A binder for the DUF4258 domain-containing protein from Hyphomicrobiales faces a mixed chemical problem. The site considered here, made of strands with neighboring loops and helices, sets aromatic rings among acidic and basic side chains. Covering the rings is generally favorable, but any polar group buried along with them needs a partner to replace the water it loses.

The target sequence was: MAFENEAGRLRRIARRGTIFFTNHAEIERKKDGIEKLDVINVLGRCTVSLVEVNKENGEEEWRAEGTDNDGRKITAVVVAYEDVAEVKIVTTWANKK

The starting binder, a nanobody, had the sequence: QVQLVESGGGLVQPGGSLRLSCAASGIIFSLSSAGWYRQAPGKQRELVARSNSLGETSYADSVKGRFTISRDNDKSTVYLQMNSLKPEDTAVYYCNIIYAVNVGGVGGESWGQGTQVTVSS

A model of the two together, with the target as the first chain:
Amino acid sequence: MAFENEAGRLRRIARRGTIFFTNHAEIERKKDGIEKLDVINVLGRCTVSLVEVNKENGEEEWRAEGTDNDGRKITAVVVAYEDVAEVKIVTTWANKK
Amino acid sequence: QVQLVESGGGLVQPGGSLRLSCAASGIIFSLSSAGWYRQAPGKQRELVARSNSLGETSYADSVKGRFTISRDNDKSTVYLQMNSLKPEDTAVYYCNIIYAVNVGGVGGESWGQGTQVTVSS
């Protein structure tokens, strides 16, 4: 699988670290009826499908994907601050079926 | 409303020191994650240092041993002590705060407007 090293590292931080939501992520999750806990649970067992550098701030963004406890597919774009055990949720949405 | 006020930049000779400050209001600062970024002309902004709410820190390799991030929760302020400054440290430095406004809930992210650091002989 692509980016399994990133996925393993993200799952670990999501289970033991601190997860922050940006203003944009709060807006986007509410549009799709996603609770913060849904995102946290998904990140604890996610895969990572894309790694890109954000041109505006130089941060490496990971696209994390998984299914919440209700079976809904959720995607989050995150930045992992591994040395300080933090994850920033840049945005998140539910995949439409 | 969340406000970030940066200060402490300026012109300094190589080998010199500066201390940047970023004072935050409108947040629960003790629960915040704080960081310093920099952007030189024509270059992408880069993370310089980060401090979590527990006081753990992280640094870019290029500044390890020379720069120290610290925080004062009583003043709601994060600092960047920059020692042994080099011309390649010349950049606009930005404060970044990821914060909560209440326990267990609403938060956000804010950036300062930037402060210029120039290291020139």
């Amino acid at each position: 699988m692509a980016f399994e090293n990133e996925a393993g590292r993200l799952r670990r931080i999501a289970r033991r670290g601190t997860i922050f939501f940006t203003n944009h992520a709060e807006i986007e999750r509410k549009k799709d009826g996603i609770e913060k806990l849904d995102v946290i649970n998904v990140l604890g067992r996610c895969t990572v499908s894309l790694v890109e550098v954000n041109k505006e701030n130089g941060e490496e963004e990971w696209r994390a994907e998984g299914t919440d406890n209700d079976g809904r597919k959720i995607t989050a774009v995150v930045v992992a601050y591994e040395d300080v055990a933090e994850v920033k949720i840049v945005t998140t949405w539910a995949n439409k079926k | 409303q969340v406000q970030l006020v940066e200060s402490g930049g300026g012109l300094v000779q190589p080998g010199g020191s500066l201390r940047l400050s970023c004072a935050a209001s409108g947040i629960i600062f003790s629960l915040s994650s704080a960081g310093w970024y920099r952007q030189a002309p024509g270059k992408q902004r880069e993370l310089v240092a980060r401090s979590n709410s527990l006081g753990e820190t992280s640094y870019a390799d290029s500044v390890k041993g020379r720069f120290t991030i610290s925080r004062d929760n009583d003043k709601s302020t994060v600092y960047l002590q920059m020692n042994s400054l080099k011309p390649e440290d010349t950049a606009v430095y930005y404060c970044n705060i990821i914060y909560a406004v209440n326990v267990g809930g609403v938060g956000g992210e804010s950036w300062g407007q930037g402060t210029q650091v120039t290291v020139s002989s």

Residues are numbered sequentially along each chain, without an antibody numbering scheme. All structures and outcomes here were computed, and none was confirmed by experiment.

In the starting model, the nanobody's S33, in CDR1, and I98, in CDR3, lay against target F20, while its E109 formed a salt bridge with target K88. CDR2 met the target around Y81, D83, V84 and E86, and the framework residues Y37, Q44, R45 and W111 reached the stretch from target N54 to E59. Each design was built on the best one so far and compared with it. This is called the reference, and at first it was the starting nanobody.

The first design carried S53R/A100L. S53, in CDR2, only grazed target E86, and A100, in CDR3, had no consistent contact with the target. Predicted binding was improved, and the design became the reference. R53 made marginal contact with target T18 and E86, while L100 remained out of steady contact. A long, positive side chain may suit the neighborhood of a glutamate, but contacts this faint did not explain the gain, and neither substitution could be credited alone.

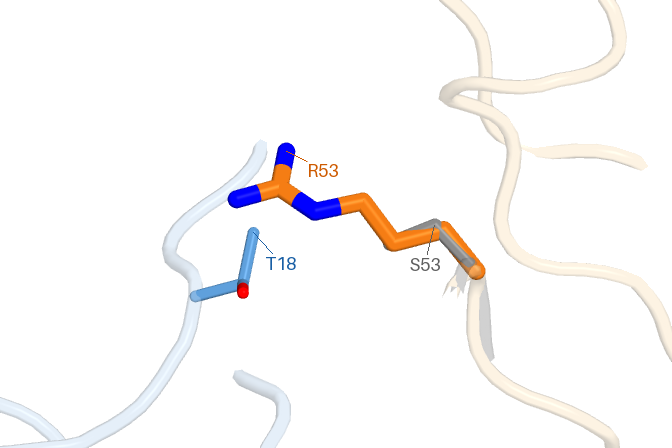
S53R is shown near target T18, with the old side chain in gray, the new one in orange and the target in blue. Dashes in these pictures mark polar contacts in a single prediction; some don't hold up in repeat predictions, and the text doesn't count them.

G105D/E109W altered CDR3 at two points. The backbone of G105 was hydrogen bonded to target K36. E109 lay against target T22 and paired with K88, although it was also close to the like-charged target E59. Predicted binding was greatly reduced, and the model could no longer place the nanobody with confidence. Tryptophan cannot form the salt bridge, and aspartate allows fewer backbone conformations than glycine, so either change could have been responsible. The pair was discarded.

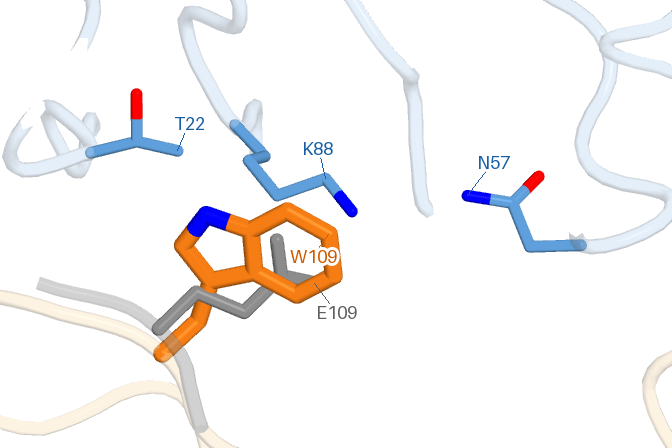
E109W is shown with target T22, N57 and K88.

In N102G/G104D, both substitutions fell in a part of CDR3 where the original residues had no regular contact with the target. This design was predicted to bind more tightly and replaced the reference. G102 and D104 made no regular contact either, but farther along the loop the backbone of G107 gained a hydrogen bond to target E26, and G108 gained a backbone-to-backbone hydrogen bond with target F21. Moving a glycine changes where a loop can bend, so the pair probably acted together or singly by letting the downstream backbone settle against the target.

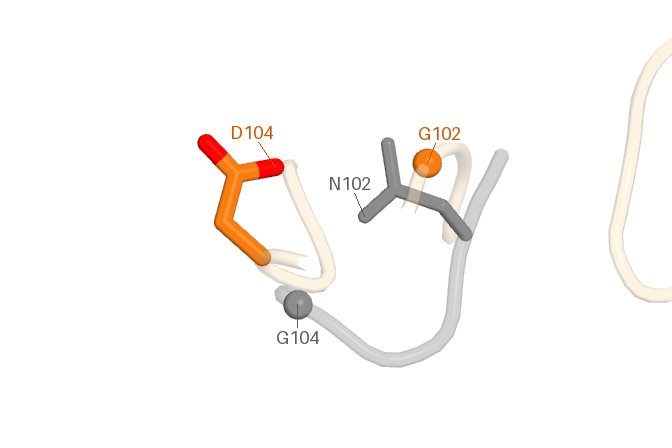
N102G/G104D is shown with no target residue near enough to be drawn.

The next design combined E56S in CDR2 with G108Y in CDR3. The nanobody's E56 brushed target V84, and G108 held the backbone bond with target F21. Predicted binding was much weaker, so the reference was kept. S56 rested against V84, and Y108 lay against target N23, while the bond to F21 passed to G107. Elsewhere, the framework's Y37 lost its hydrogen bond to target Y81, and Q44 lost contact with target K55. The pattern suggested a slipped loop and a shifted nanobody, although this design alone could not separate the two substitutions.

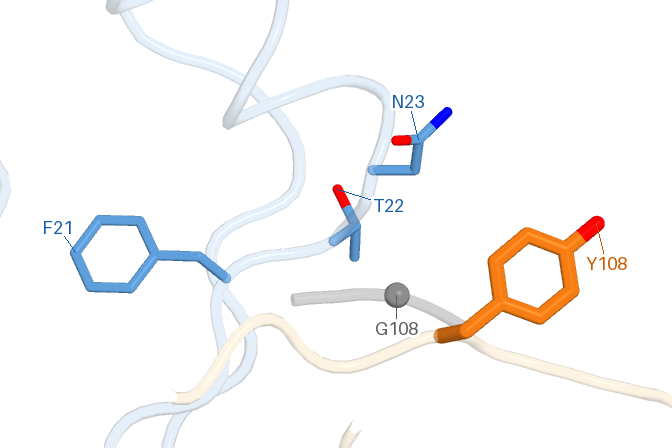
G108Y is shown with target F21, T22 and N23.

E56S was then made alone, replacing the glutamate that lightly touched target V84. Predicted binding was essentially unchanged, and the substitution was not retained. Serine touched V84 just as lightly. The charge and length of this peripheral side chain apparently mattered little, which pointed to G108Y as the cause of the preceding loss.

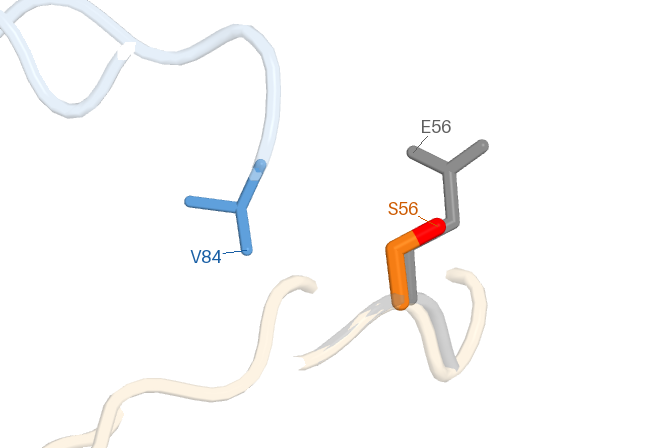
E56S is shown beside target V84.

G108Y was also made alone, at the glycine whose backbone paired with target F21. The design was predicted to bind far more weakly and was set aside. Y108 again met target N23, G107 took over the bond to F21, and L100 came against target F20. However, the backbone hydrogen bonds from G105 to target K36, G107 to target E26 and E109 to target N23 all disappeared. The likely reason was that a bulky side chain could not fit the close approach that glycine allowed, so the loop moved along the target at the expense of its other bonds.

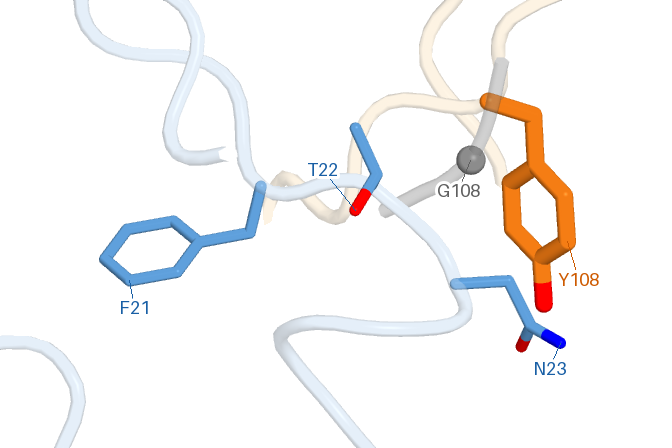
The single substitution G108Y is shown among target F21, T22 and N23.

Y99M/G108Y paired the same tyrosine with a change earlier in CDR3, where Y99 made slight contact with target F20 and N23. G108, as before, was bonded to the target F21 backbone. Predicted binding was again sharply reduced, and the reference stood. M99 had no lasting contact, Y108 lay against N23, and the backbones of G105 and G107 bonded to F21. S33 also lost its contact with F20. Methionine evidently did not rescue the displaced loop, but its own effect could not be judged against so large a loss.

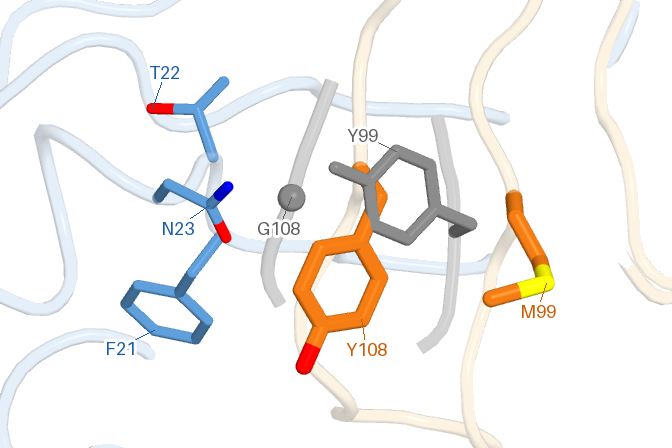
Y99M/G108Y is shown with target F21, T22 and N23.

R50K/E56D made two charge-preserving substitutions in CDR2. R50 lay against target Y81 and V84, and the nanobody's E56 skimmed V84. Predicted binding was much weaker, and neither change was kept. K50 retained both contacts and formed a salt bridge with target E86, while D56 stayed marginal. Farther away, Q44 lost its hold on target K55, and G107 its bond to target E26. The tolerance of serine at position 56 made R50K the likelier cause, perhaps because the flat guanidinium group of arginine suits an aromatic neighbor, but this was not isolated. A new salt bridge had not been enough to improve the prediction.

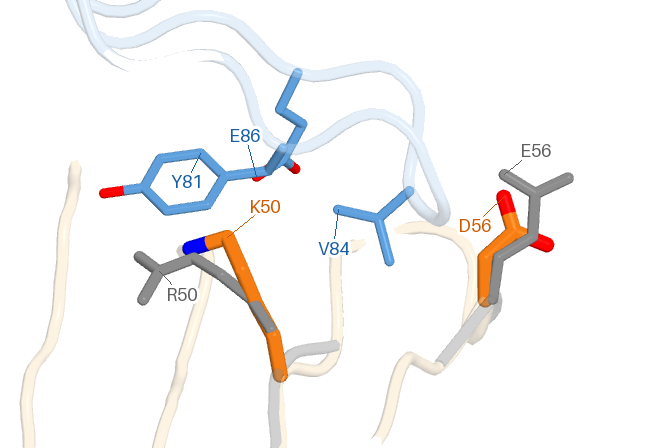
R50K/E56D is shown with target Y81, V84 and E86.

G108R placed a flexible, charged side chain on the glycine that bonded to the target F21 backbone. The design was predicted to bind much more weakly and was dropped. Like tyrosine, R108 lay against target N23 and gave up the F21 bond. D104 replaced G105 as the partner of target K36, and Q44 lost contact with target K55. Similar results from such different side chains suggested that the difficulty was bulk, or the loss of glycine's backbone freedom.

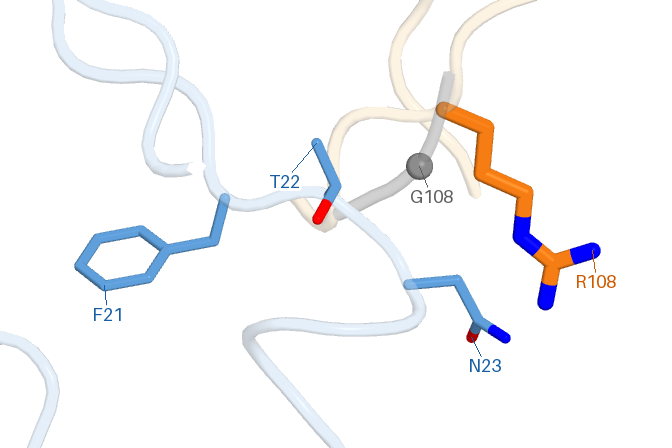
G108R is shown with target F21, T22 and N23.

G107N/E109S changed the residues on either side of G108. The G107 backbone was hydrogen bonded to target E26, and E109 touched target T22, bonded through its backbone to N23 and formed the salt bridge with K88. Predicted binding was severely reduced, with no reliable placement of the nanobody, and the reference was retained. Serine is neutral and too short to replace the salt bridge, while asparagine may have strained or crowded the loop. As in G105D/E109W, a glycine and E109 had been changed together, leaving their contributions unresolved.

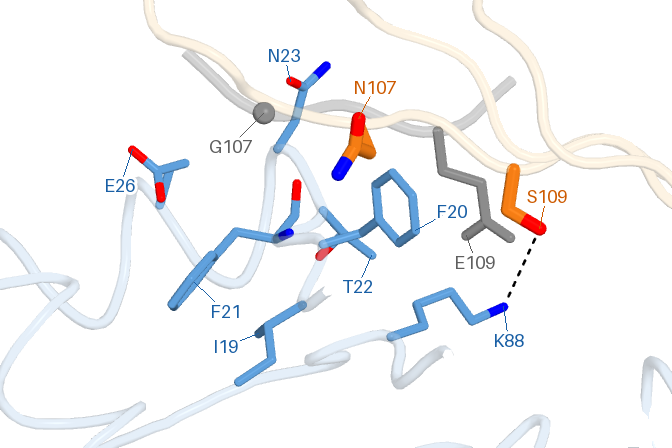
G107N/E109S is shown with the target stretch from I19 to N23 and with target E26 and K88.

I98L exchanged one hydrophobic isomer for another near the start of CDR3, where isoleucine lay against target F20, Y81 and K88. Predicted binding was greatly improved, and this design became the reference. L98 kept the contacts with F20 and K88 but no longer touched Y81. The framework's L47 now met Y81, and Y99 gained a hydrogen bond to target N23. Leucine branches one carbon farther from the backbone than isoleucine, and that shape probably fitted better between the phenyl ring and the hydrocarbon portion of the lysine, allowing other residues to seat more closely.

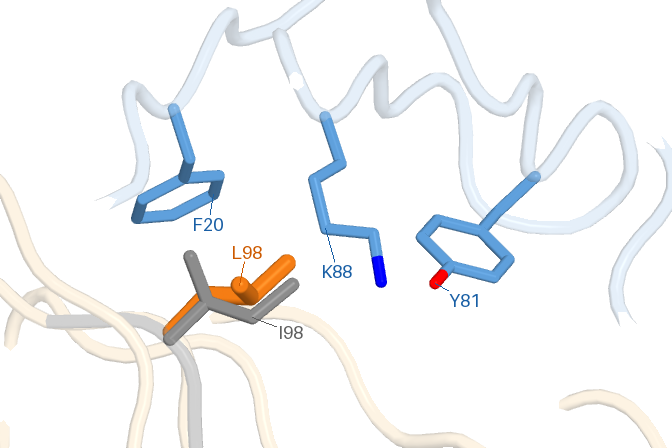
I98L is shown with target F20, Y81 and K88.

L54Y/G108Y was built on this new reference. L54, in CDR2, had no steady partner, and G108 still paired with the target F21 backbone. Predicted binding was far weaker, so the pair was rejected. Y54 found no partner either. This time Y108 lay against target F21, E26 and K36 and hydrogen bonded to K36, but its backbone bond was gone, as were the contacts of L98 with target K88, N52 with target E86 and R53 with target T18. Even a tyrosine with good local contacts seemed to disturb the wider interface, although a contribution from L54Y could not be excluded.

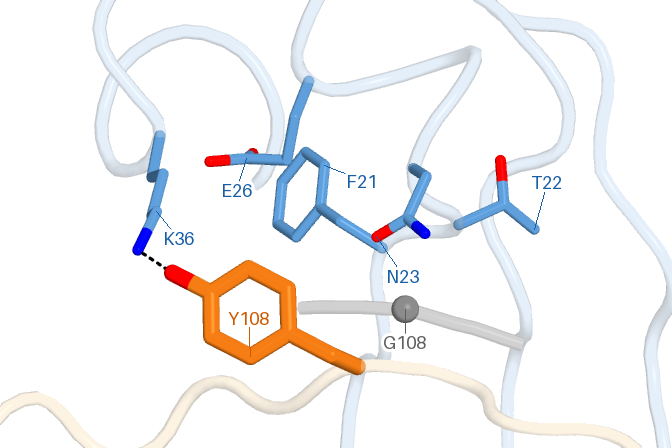
G108Y is shown with target F21, T22, N23, E26 and K36.

V106Q replaced a CDR3 valine that rested against target E26. Predicted binding stayed about the same, and valine was kept. Q106 preserved the contact and added a hydrogen bond to target K30. A bond between flexible surface side chains often does little more than replace their bonds to water, which may explain the lack of benefit.

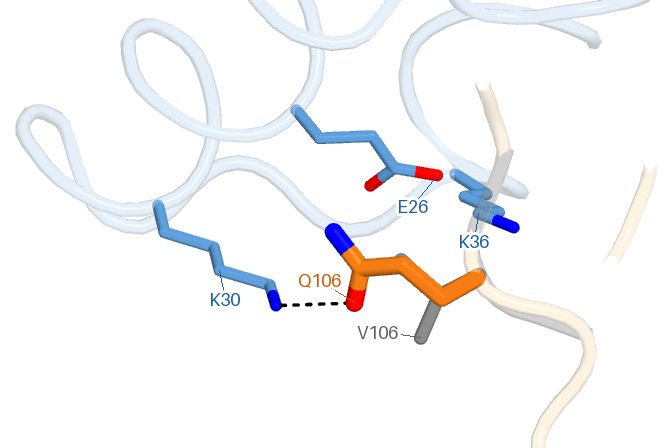
V106Q is shown with target E26, K30 and K36.

Y99F/G107Y involved two hydrogen-bonding residues of CDR3: Y99, bonded to target N23, and G107, bonded through its backbone to target E26. The design was predicted to bind far more weakly, yielded no trustworthy binding geometry and was not carried forward. Phenylalanine lacks the tyrosine hydroxyl, and a ring at position 107 could have pushed the loop away from the target. Both designs that replaced G107 had lost their placement, but each also carried another substitution.

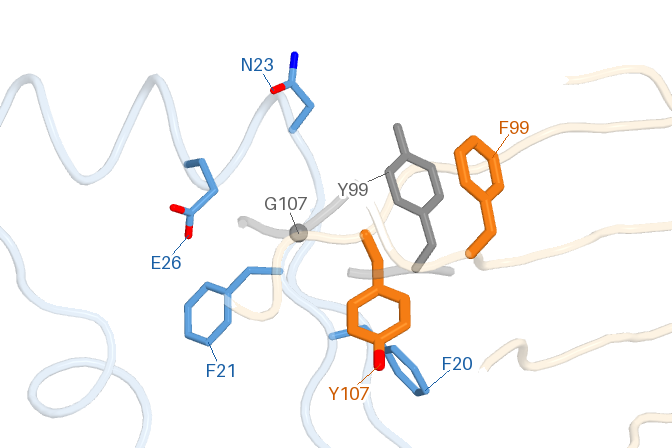
Y99F/G107Y is shown with target F20, F21, N23 and E26.

S33N enlarged the CDR1 serine that touched target F20 and hydrogen bonded to target E86. Predicted binding was strongly reduced, and serine was retained. N33 kept neither interaction and only grazed target Y81 and E86. Y37 also lost its bond to Y81, and Q44 its bond to the target K55 backbone. Although asparagine can donate hydrogen bonds, its amide was probably too large for a space in which a small hydroxyl reached the carboxylate.

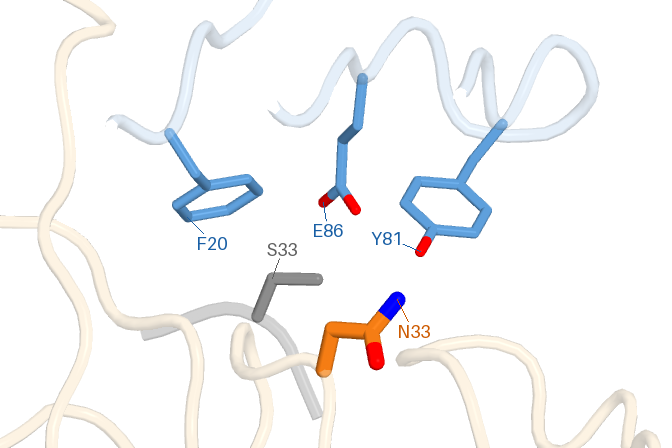
S33N is shown with target F20, Y81 and E86.

R53I replaced the CDR2 arginine, which by now was hydrogen bonded to target T18. Predicted binding was effectively unchanged, and the reference remained. I53 lay against target T18 and F20 and bonded through its backbone to target E86, while L100 also reached F20. In exchange, G105 and G107 lost their bonds to target K36 and E26. The gains and losses appeared to cancel, and a positive charge was evidently not essential here.

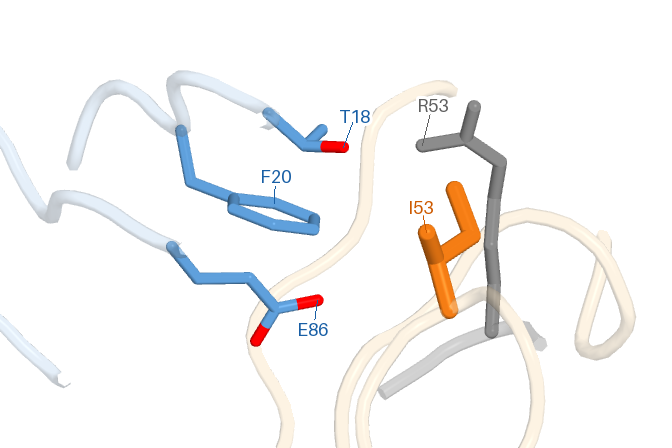
R53I is shown with target T18, F20 and E86.

The best design overall was therefore S53R/I98L/A100L/N102G/G104D, which was predicted to bind much more tightly than the starting nanobody, with a confidently modelled interface.

Its sequence was: QVQLVESGGGLVQPGGSLRLSCAASGIIFSLSSAGWYRQAPGKQRELVARSNRLGETSYADSVKGRFTISRDNDKSTVYLQMNSLKPEDTAVYYCNILYLVGVDGVGGESWGQGTQVTVSS

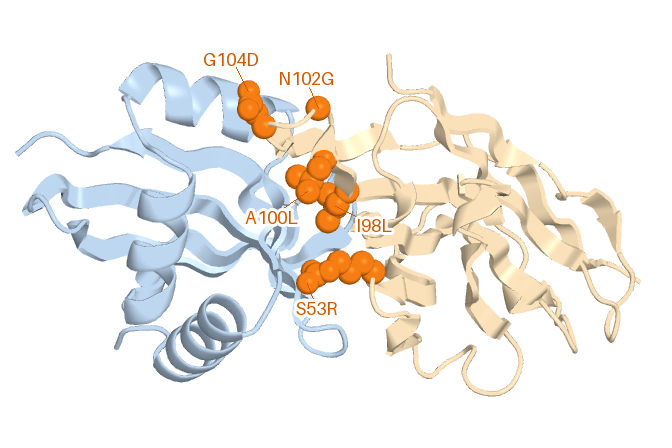
The final complex is shown with the target in pale blue, the nanobody in pale orange and the side chains that differ from the start as orange spheres.

The predictions favored a binder that fitted closely around target F20 and laid its CDR3 backbone along target F21, N23, E26 and K36. The clearest preferences were for leucine over isoleucine at nanobody position 98, a small hydroxyl at 33 to reach target E86, and glycine at 108. With less certainty, because they were changed only in pairs, the predictions favored keeping glycines at 105 and 107, glutamate at 109 opposite target K88, tyrosine at 99 for target N23, and arginine at 50 beside target Y81 and E86. The G102 and D104 pair seemed to help by shaping the loop. Framework Y37, Q44, R45, L47 and W111, never varied, completed the interface at target Y81 and the stretch from K55 to E59, while nanobody positions 53, 56 and 106 tolerated the alternatives tried alone. The changes to avoid, by these predictions, were added bulk at 33 or in the glycines that met the target, and new side-chain contacts gained at the cost of the loop's backbone hydrogen bonds.